# Refining a nanobody against bacterial IF-1, one round at a time

The target is translation initiation factor IF-1 from Bacteria, a small protein that helps start protein synthesis: MAKQDVIEVEAIIVEALPNAMFKARLLENDVVILAHVSGKIRMNYIRILPGDRVTLELSPYDLTRGRITFRHK

The binder is a nanobody, and its starting sequence is: QVQLQESGGGLVQAGGSLRLSCAASGTIDSFSVFGWYRQAPGKERELVAGIYNNGGTLYADSVKSRFTISRDNAKNTVYLQMNSLKPEDTAVYYCAATARDRTDTIYWGQGTQVTVSS

In silico complex, binder last:
């Protein structure tokens, strides 16, 4: 089974929102999108704060939403 | 009601170029992002390129440097310039748009076939 192309982008968290949602600014194009934490982030108790650099997976059906899969130091 | 209509697909030899168009009902300023997607036989639909209302763009790695997404607000149209086409680019290409005031609503076109022969 071939894997789908996944759009991974780097972003900076600019604002924390209710319900573990965040505004994140994409480094490549400065667009701000809505991001939520992945189950992996949640299961490992990784706290996401404004200023953090993260890796997002963009929704294949909504480029205004992404899933946080990794927090960089 | 919002409708998207793709055009510009067809048969082209490998190494050739095509320009796809997506005409939208309403203004492009009423959308936060436009995207081009493609679906090859037996595969899932995948993102090819996106353009946000601030002009920022994204591309799938498989098409970077070969494809260019652009918009013309006066014509309410988004374009995909496809250069250096490969047989692997053969697919139905779909235009999609996300409404600015309804960011959880995505509108899809009907698709246009692109076939790249070797």

Residues are numbered sequentially along each chain as shown, not by an antibody scheme. Everything below is computed, structures and outcomes alike; nobody has measured binding.

The site on the target combines a greasy strand surface (I7, V31, I33, L58, L63) with a more polar loop running from P60 to T64, and N29 and D30 at its edge. In the starting model, the binder's V33, L47 and Y52 pack on L63, and the side chain of Y52 also hydrogen-bonds to L63's backbone. Y37 does the same to P60's backbone, T57 uses its own backbone to bond N29, and I106 and W108 rest on Y61. The binder's E46 sits near D5, another negative charge.

Each round edits the working design, the best so far by predicted ranking. An edit is carried forward only if the ranking improves.

## Round 1: N54F/Y59W/T98P

N54 and Y59 are in CDR2, T98 in CDR3. All three have only marginal contacts: N54 with N29, D30 and V31, Y59 with I7, and T98 with D62 and T64. The edits bring in two large aromatics and a proline.

The variant ranks worse, so the starting design stays. The model offers no reliable placement for the new side chains, and the contacts cannot say which edit is responsible.

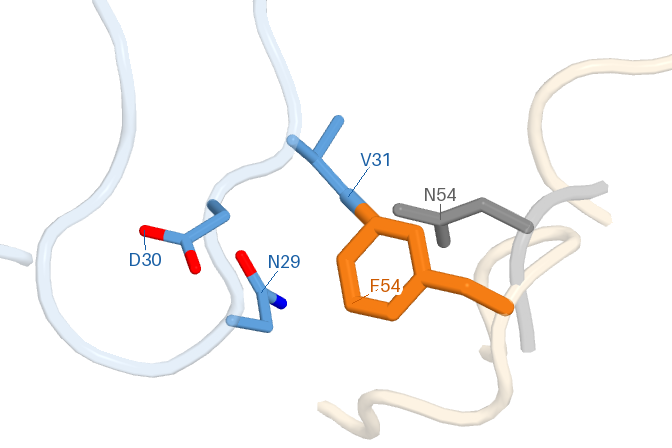
N54F beside target residues N29, D30 and V31, with the old side chain in gray, the new one in orange and the target in blue. Dashes in these pictures mark polar contacts in a single prediction; the text follows the consensus of the predictions, so the two can differ.

## Round 2: T98Q/A99R/T103S

These edits all fall in CDR3. T98 grazes D62 and T64, T103 grazes D62, and A99 has no lasting contact.

The modelled interface improves, and this triple variant becomes the working design. Q98 now packs on D62, and its side chain hydrogen-bonds to D62 and to L63's backbone. R99 and S103 make no steady contact. Elsewhere, Y37 gains packing on Y61, and E46 is no longer close to D5. A plausible reason is that glutamine's polar, uncharged amide suits this loop, though the three edits are not separated.

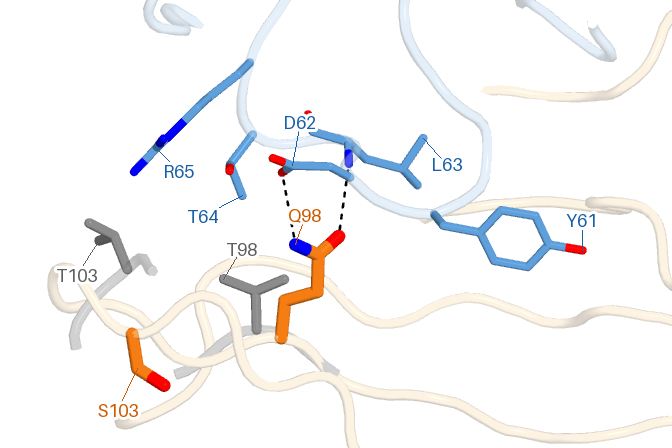
T98Q and T103S near target residues Y61, D62, L63, T64 and R65.

## Round 3: S32Q/Y52W/Q98S

S32, in CDR1, brushes T64. Y52 packs on V31 and L63 and bonds to L63's backbone. Q98 holds D62 and L63 as described above.

Predicted affinity falls, and the working design is unchanged. Q32 does pack on T64, and W52 still packs on V31 and L63, but its hydrogen bond is gone. S98 only skims D62, and Y37 loses Y61. The lost polar contacts probably outweigh the gain at 32, but the share of each edit is unknown.

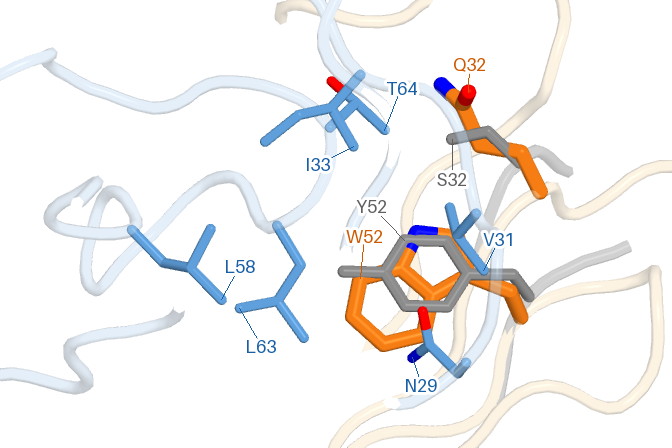
S32Q and Y52W with target residues N29, V31, I33, L58, L63 and T64.

## Round 4: N54W

N54 lies at the edge of the site, lightly touching N29, D30 and V31. Here it alone changes, to the largest side chain available.

The edit is predicted to destabilize the complex strongly, and it is dropped. No dependable pose emerges, so there are no new contacts to read. Tryptophan's bulk may simply be hard to fit here.

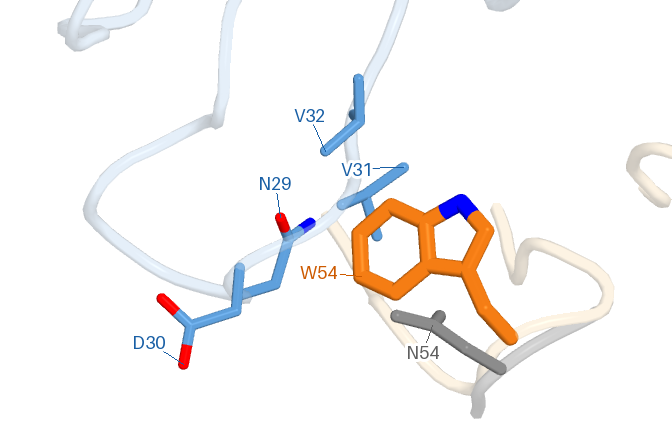
N54W laid onto the earlier design's pose, with target residues N29, D30, V31 and V32.

## Round 5: G50F

G50, at the start of CDR2, has no side chain and only a glancing contact with L63. Phenylalanine offers a broad greasy surface.

The variant ranks worse and is not kept. F50 does pack on L63, as its chemistry suggests, but Y37 loses its packing on Y61. One local contact may not repay the cost of fitting a large ring where there was only glycine.

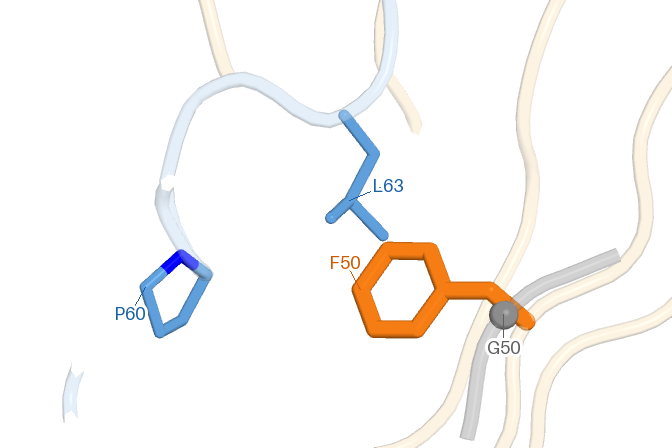
G50F with target residues P60 and L63.

## Round 6: Y52D/I106F

Y52 keeps its packing on V31 and L63 and its bond to L63's backbone. I106, in CDR3, touches Y61 only lightly in the working design.

The modelled interface deteriorates badly, and the working design stands. Neither new side chain is placed with confidence. Aspartate swaps an aromatic ring for a negative charge beside greasy V31 and L63, a likely problem, but I106F changes at the same time.

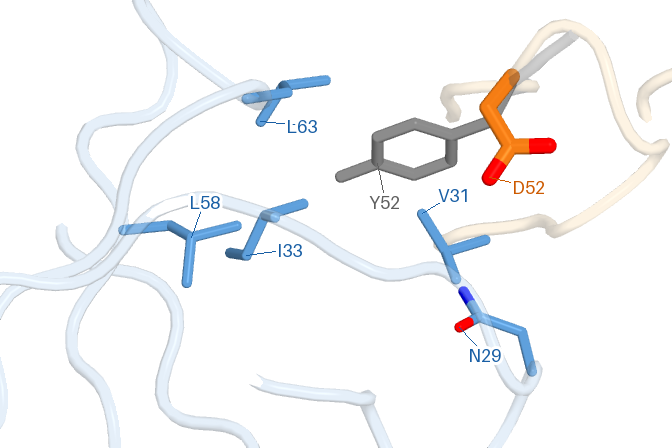
Y52D laid onto the earlier design's pose, with target residues N29, V31, I33, L58 and L63.

## Round 7: L58T

The binder's L58, in CDR2, lightly touches the target's I7, V9, L58 and L63. Threonine is smaller and more polar.

Predicted affinity falls, and L58 remains. T58 packs on the target's I7 and L58, so its own contacts do not look poor. Elsewhere, E46 is again near D5, and Y37 loses Y61. Perhaps a partly polar side chain is less at ease among these greasy neighbors.

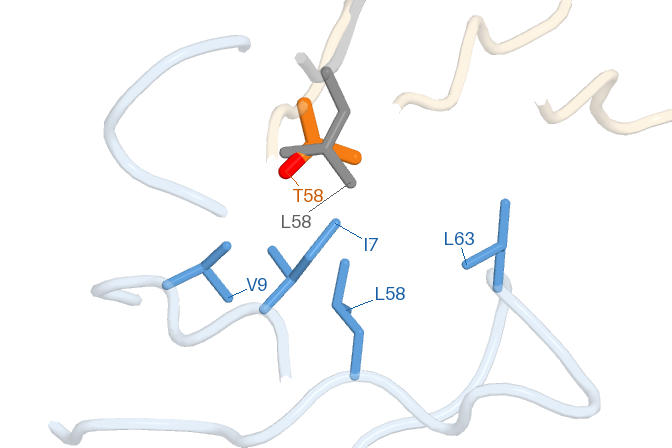
L58T with target residues I7, V9, L58 and L63.

## Round 8: S32T/G50Q/L58F

Three lightly engaged positions change together: S32 by T64, G50 by L63, and the binder's L58 by I7, V9, L58 and L63 of the target.

The variant ranks far worse and is set aside. None of the three new side chains has a trustworthy position, so the model neither explains the drop nor assigns it to one edit.

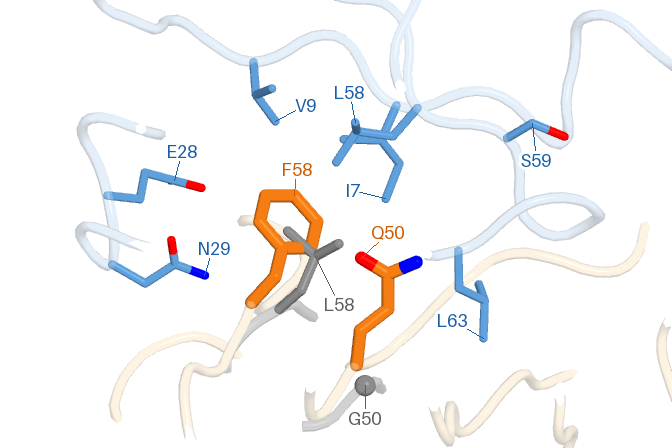
G50Q and L58F with target residues I7, V9, E28, N29, L58, S59 and L63.

## Round 9: N54P/T57K/Q98D

N54 skims N29, D30 and V31. T57 bonds to N29 through its own backbone. Q98 packs on D62 and hydrogen-bonds to it and to L63's backbone.

The triple edit is predicted to destabilize the complex, so nothing is carried forward. K57 keeps the backbone bond, which does not depend on the side chain. P54 has no lasting contact. D98 places a negative charge near D62, and this repulsion probably contributes, though the edits came together.

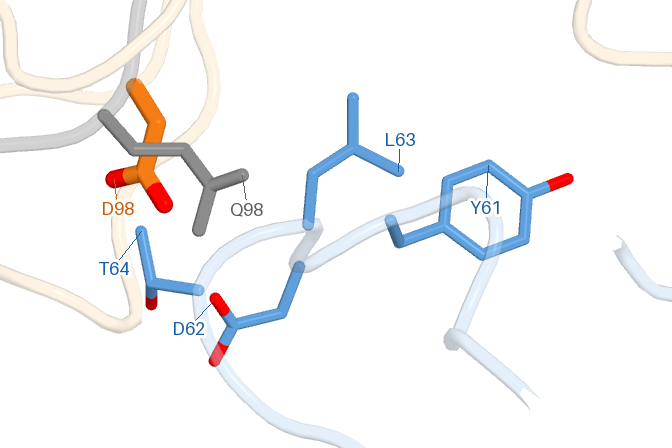
Q98D with target residues Y61, D62, L63 and T64.

## Round 10: L58F

The binder's L58 changes alone this time, from one greasy side chain to a larger, aromatic one.

Predicted affinity is essentially unchanged, and the working design keeps leucine. F58 packs on the target's I7, L58 and L63, and A60 packs on I7. Against that, Y37 and W108 lose Y61, Y52 loses its packing on L63, and E46 is near D5 again. The gains and losses appear to cancel.

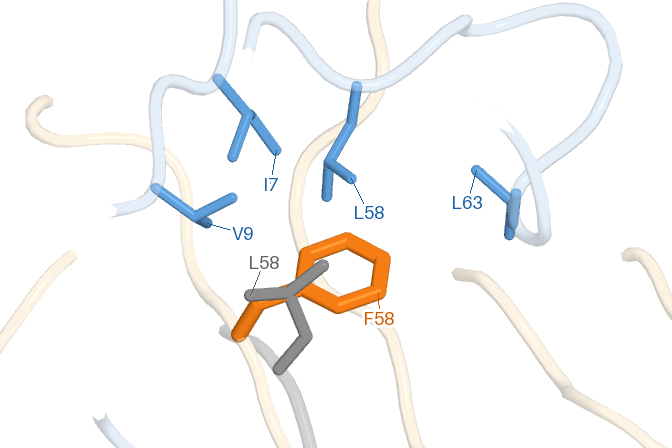
L58F with target residues I7, V9, L58 and L63.

## Round 11: S32F

S32 is small and polar, and it only brushes T64. Phenylalanine is large, flat and greasy.

The variant ranks better, and F32 joins the working design. The new ring packs on I33 and T64, and Q98 now packs on T64 too, while Y37 gives up P60. The likely benefit is greasy surface covering I33, which serine did not reach.

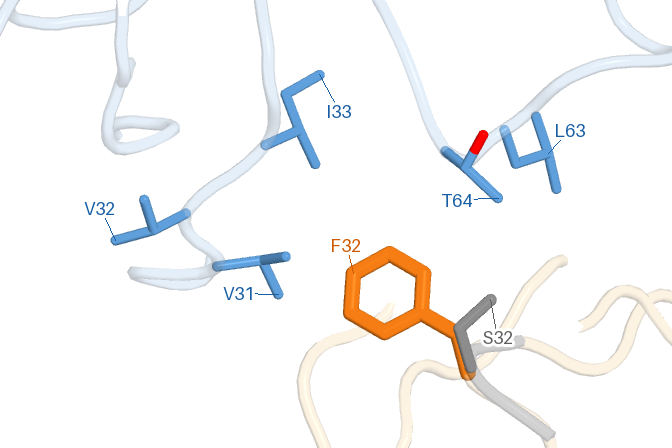
S32F with target residues V31, V32, I33, L63 and T64.

## Round 12: R100E

R100, in CDR3, barely meets V32. The edit reverses its charge.

The ranking hardly moves, and R100 is retained. E100 makes no steady contact. With so little touching the target before or after, charge at this position seems to matter little.

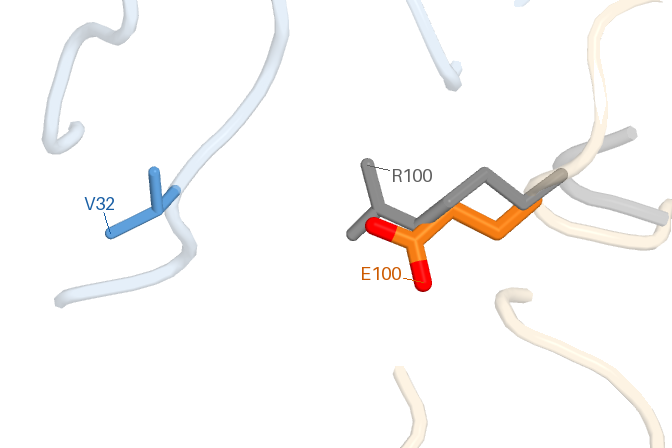
R100E with target residue V32.

## Round 13: F32L/S103T/I106G

F32 packs on I33 and T64. S103 now packs on T64 and hydrogen-bonds to R65, and I106 packs on Y61.

The modelled interface deteriorates, and all three residues stay as they were. None of the replacements holds a steady contact. N54 gains a bond to N29's backbone and Q98 one to Y61's, but these probably do not make up for the lost packing.

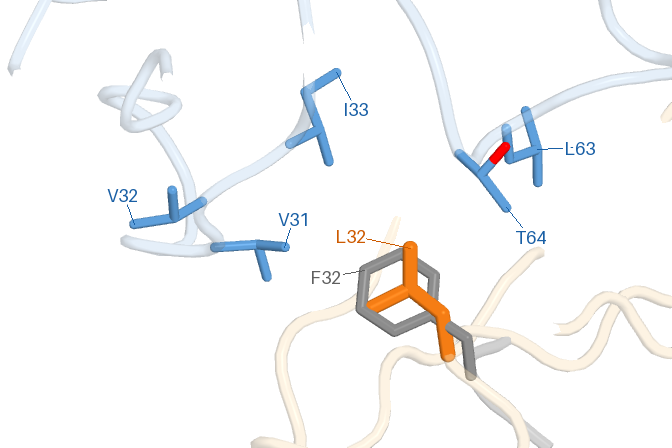
F32L with target residues V31, V32, I33, L63 and T64.

## Round 14: G56N

G56, in CDR2, passes close to N29 and V31. Asparagine adds a polar side chain.

This single edit is predicted to destabilize the complex severely, and glycine is kept. The model settles on no clear pose. There may be little room here for any side chain.

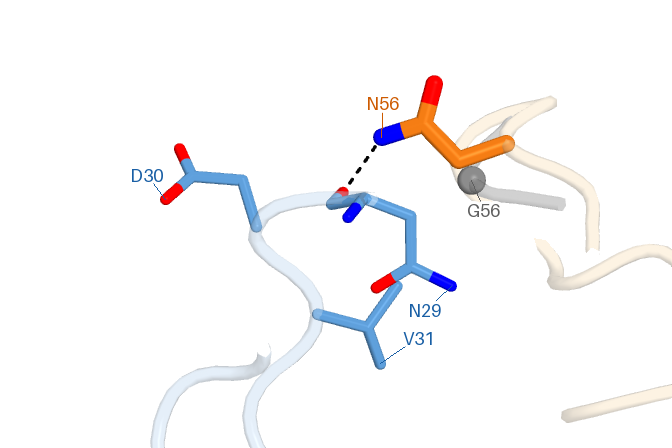
G56N with target residues N29, D30 and V31.

## Round 15: F32L/T105I/I106G

F32 packs on I33 and T64, and I106 on Y61. T105 has no stable contact.

The variant ranks worse and is not adopted. L32 keeps T64 but loses I33, and G106 touches nothing. I105 packs on Y61 and forms a backbone-to-backbone hydrogen bond with it. Those gains seem too small to offset the packing lost at 32 and 106.

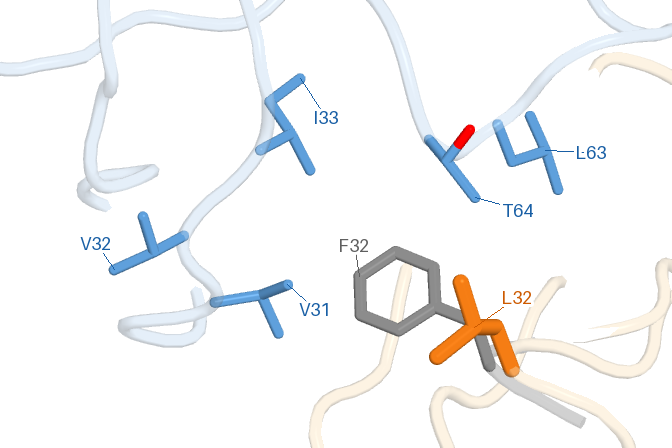
F32L with target residues V31, V32, I33, L63 and T64.

## Round 16: F32L/S103T/T105I

Here I106 is untouched, while F32, S103 (on T64 and R65) and the unengaged T105 change.

Predicted affinity falls sharply, and the working design holds. L32 and T103 both pack on T64, but the contacts with I33 and R65 are gone, and I105 finds no partner. Q98 also loses its bond to L63's backbone, and W108 its packing on Y61. Such broad losses fit the result without singling out an edit.

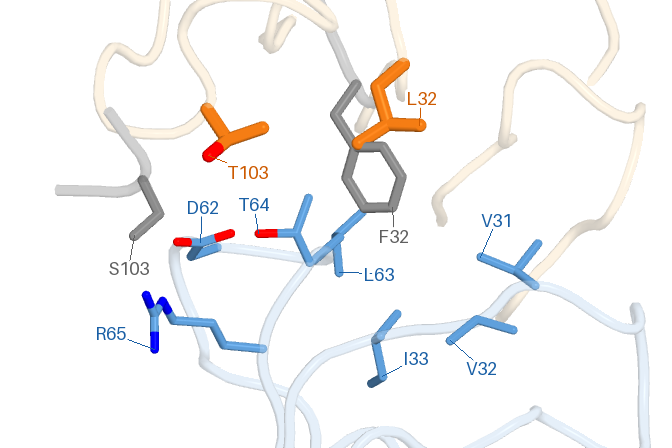
F32L and S103T with target residues V31, V32, I33, D62, L63, T64 and R65.

## Round 17: Y52R

Y52 still packs on V31 and L63 and bonds to L63's backbone. Arginine is long and positively charged.

The variant ranks far worse, and Y52 stays. No reliable pose is available for R52. A charge in place of an aromatic ring beside greasy residues is the probable difficulty.

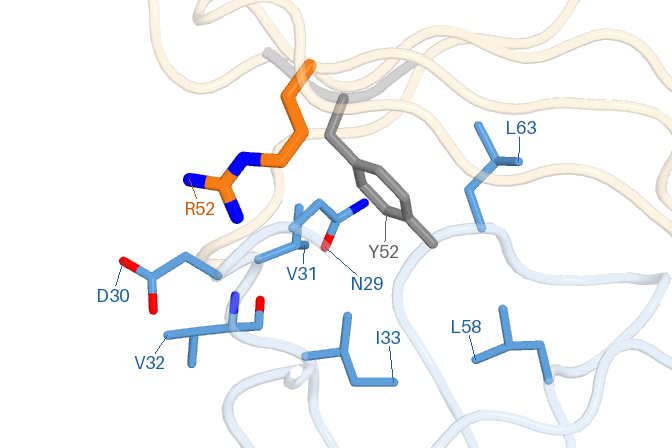
Y52R with target residues N29, D30, V31, V32, I33, L58 and L63.

## Round 18: N54Q/R100L

N54 grazes N29, D30 and V31, and R100 grazes V32. One edit lengthens a polar side chain; the other replaces a charge with a greasy group.

The pair is predicted to stabilize the complex and becomes the new working design. Q54 packs on V31, and its side chain hydrogen-bonds to V32's backbone. L100 packs on T64, and Y52 now reaches I33. Glutamine's extra length probably helps, but the two edits are not separated.

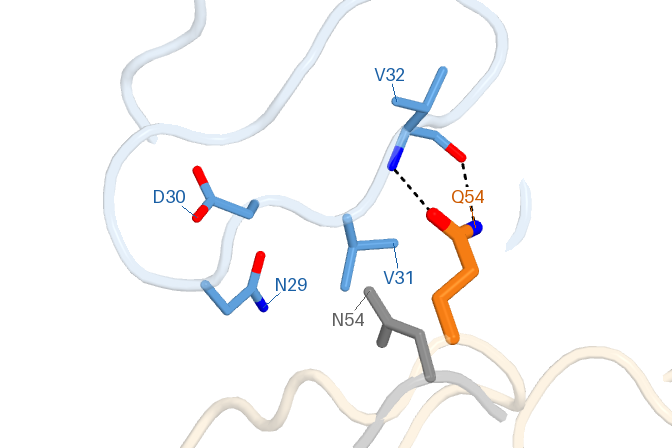
N54Q with target residues N29, D30, V31 and V32.

## The final design

The best design carries S32F/N54Q/T98Q/A99R/R100L/T103S and ranks far better than the start, with a moderately confident predicted interface: QVQLQESGGGLVQAGGSLRLSCAASGTIDSFFVFGWYRQAPGKERELVAGIYNQGGTLYADSVKSRFTISRDNAKNTVYLQMNSLKPEDTAVYYCAAQRLDRSDTIYWGQGTQVTVSS

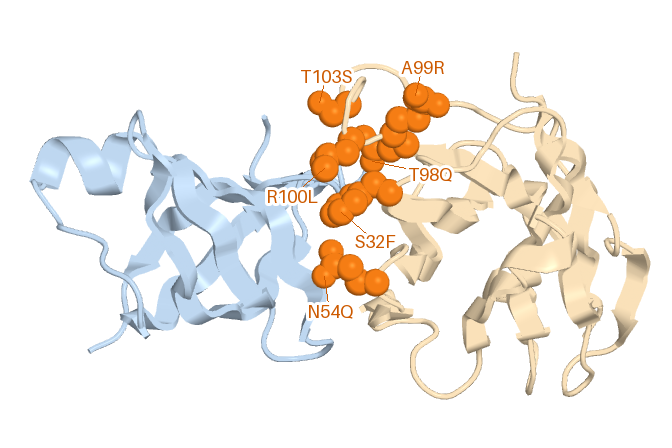
The whole final complex, with the target in pale blue, the binder in pale orange and the side chains that differ from the start as orange spheres.

## What this target wants from a binder

The predictions favor an aromatic, greasy center with polar groups around it. Y52 is the clearest anchor: it covers V31, I33 and L63 and bonds to L63's backbone. Arginine there is strongly disfavored, and aspartate and tryptophan also fared badly, though in company. At 32, phenylalanine is favored for covering I33; leucine lost ground each time, always alongside other edits.

Position 98 suits glutamine, which can bond to D62 and L63's backbone; avoid a negative charge facing D62. At 54, a polar glutamine looks promising, while tryptophan is strongly disfavored. Position 58 accepts leucine or phenylalanine but not threonine. Glycine is best kept at 56, and probably at 50.

Near the loop, serine at 103 and isoleucine at 106 appear useful for T64, R65 and Y61, though their replacements were only tried in combinations. Position 100 tolerates a change of charge, and leucine's own value there is untested. Y37, L47 and W108 were never varied, but their modelled contacts with P60, Y61 and L63 argue for leaving them alone.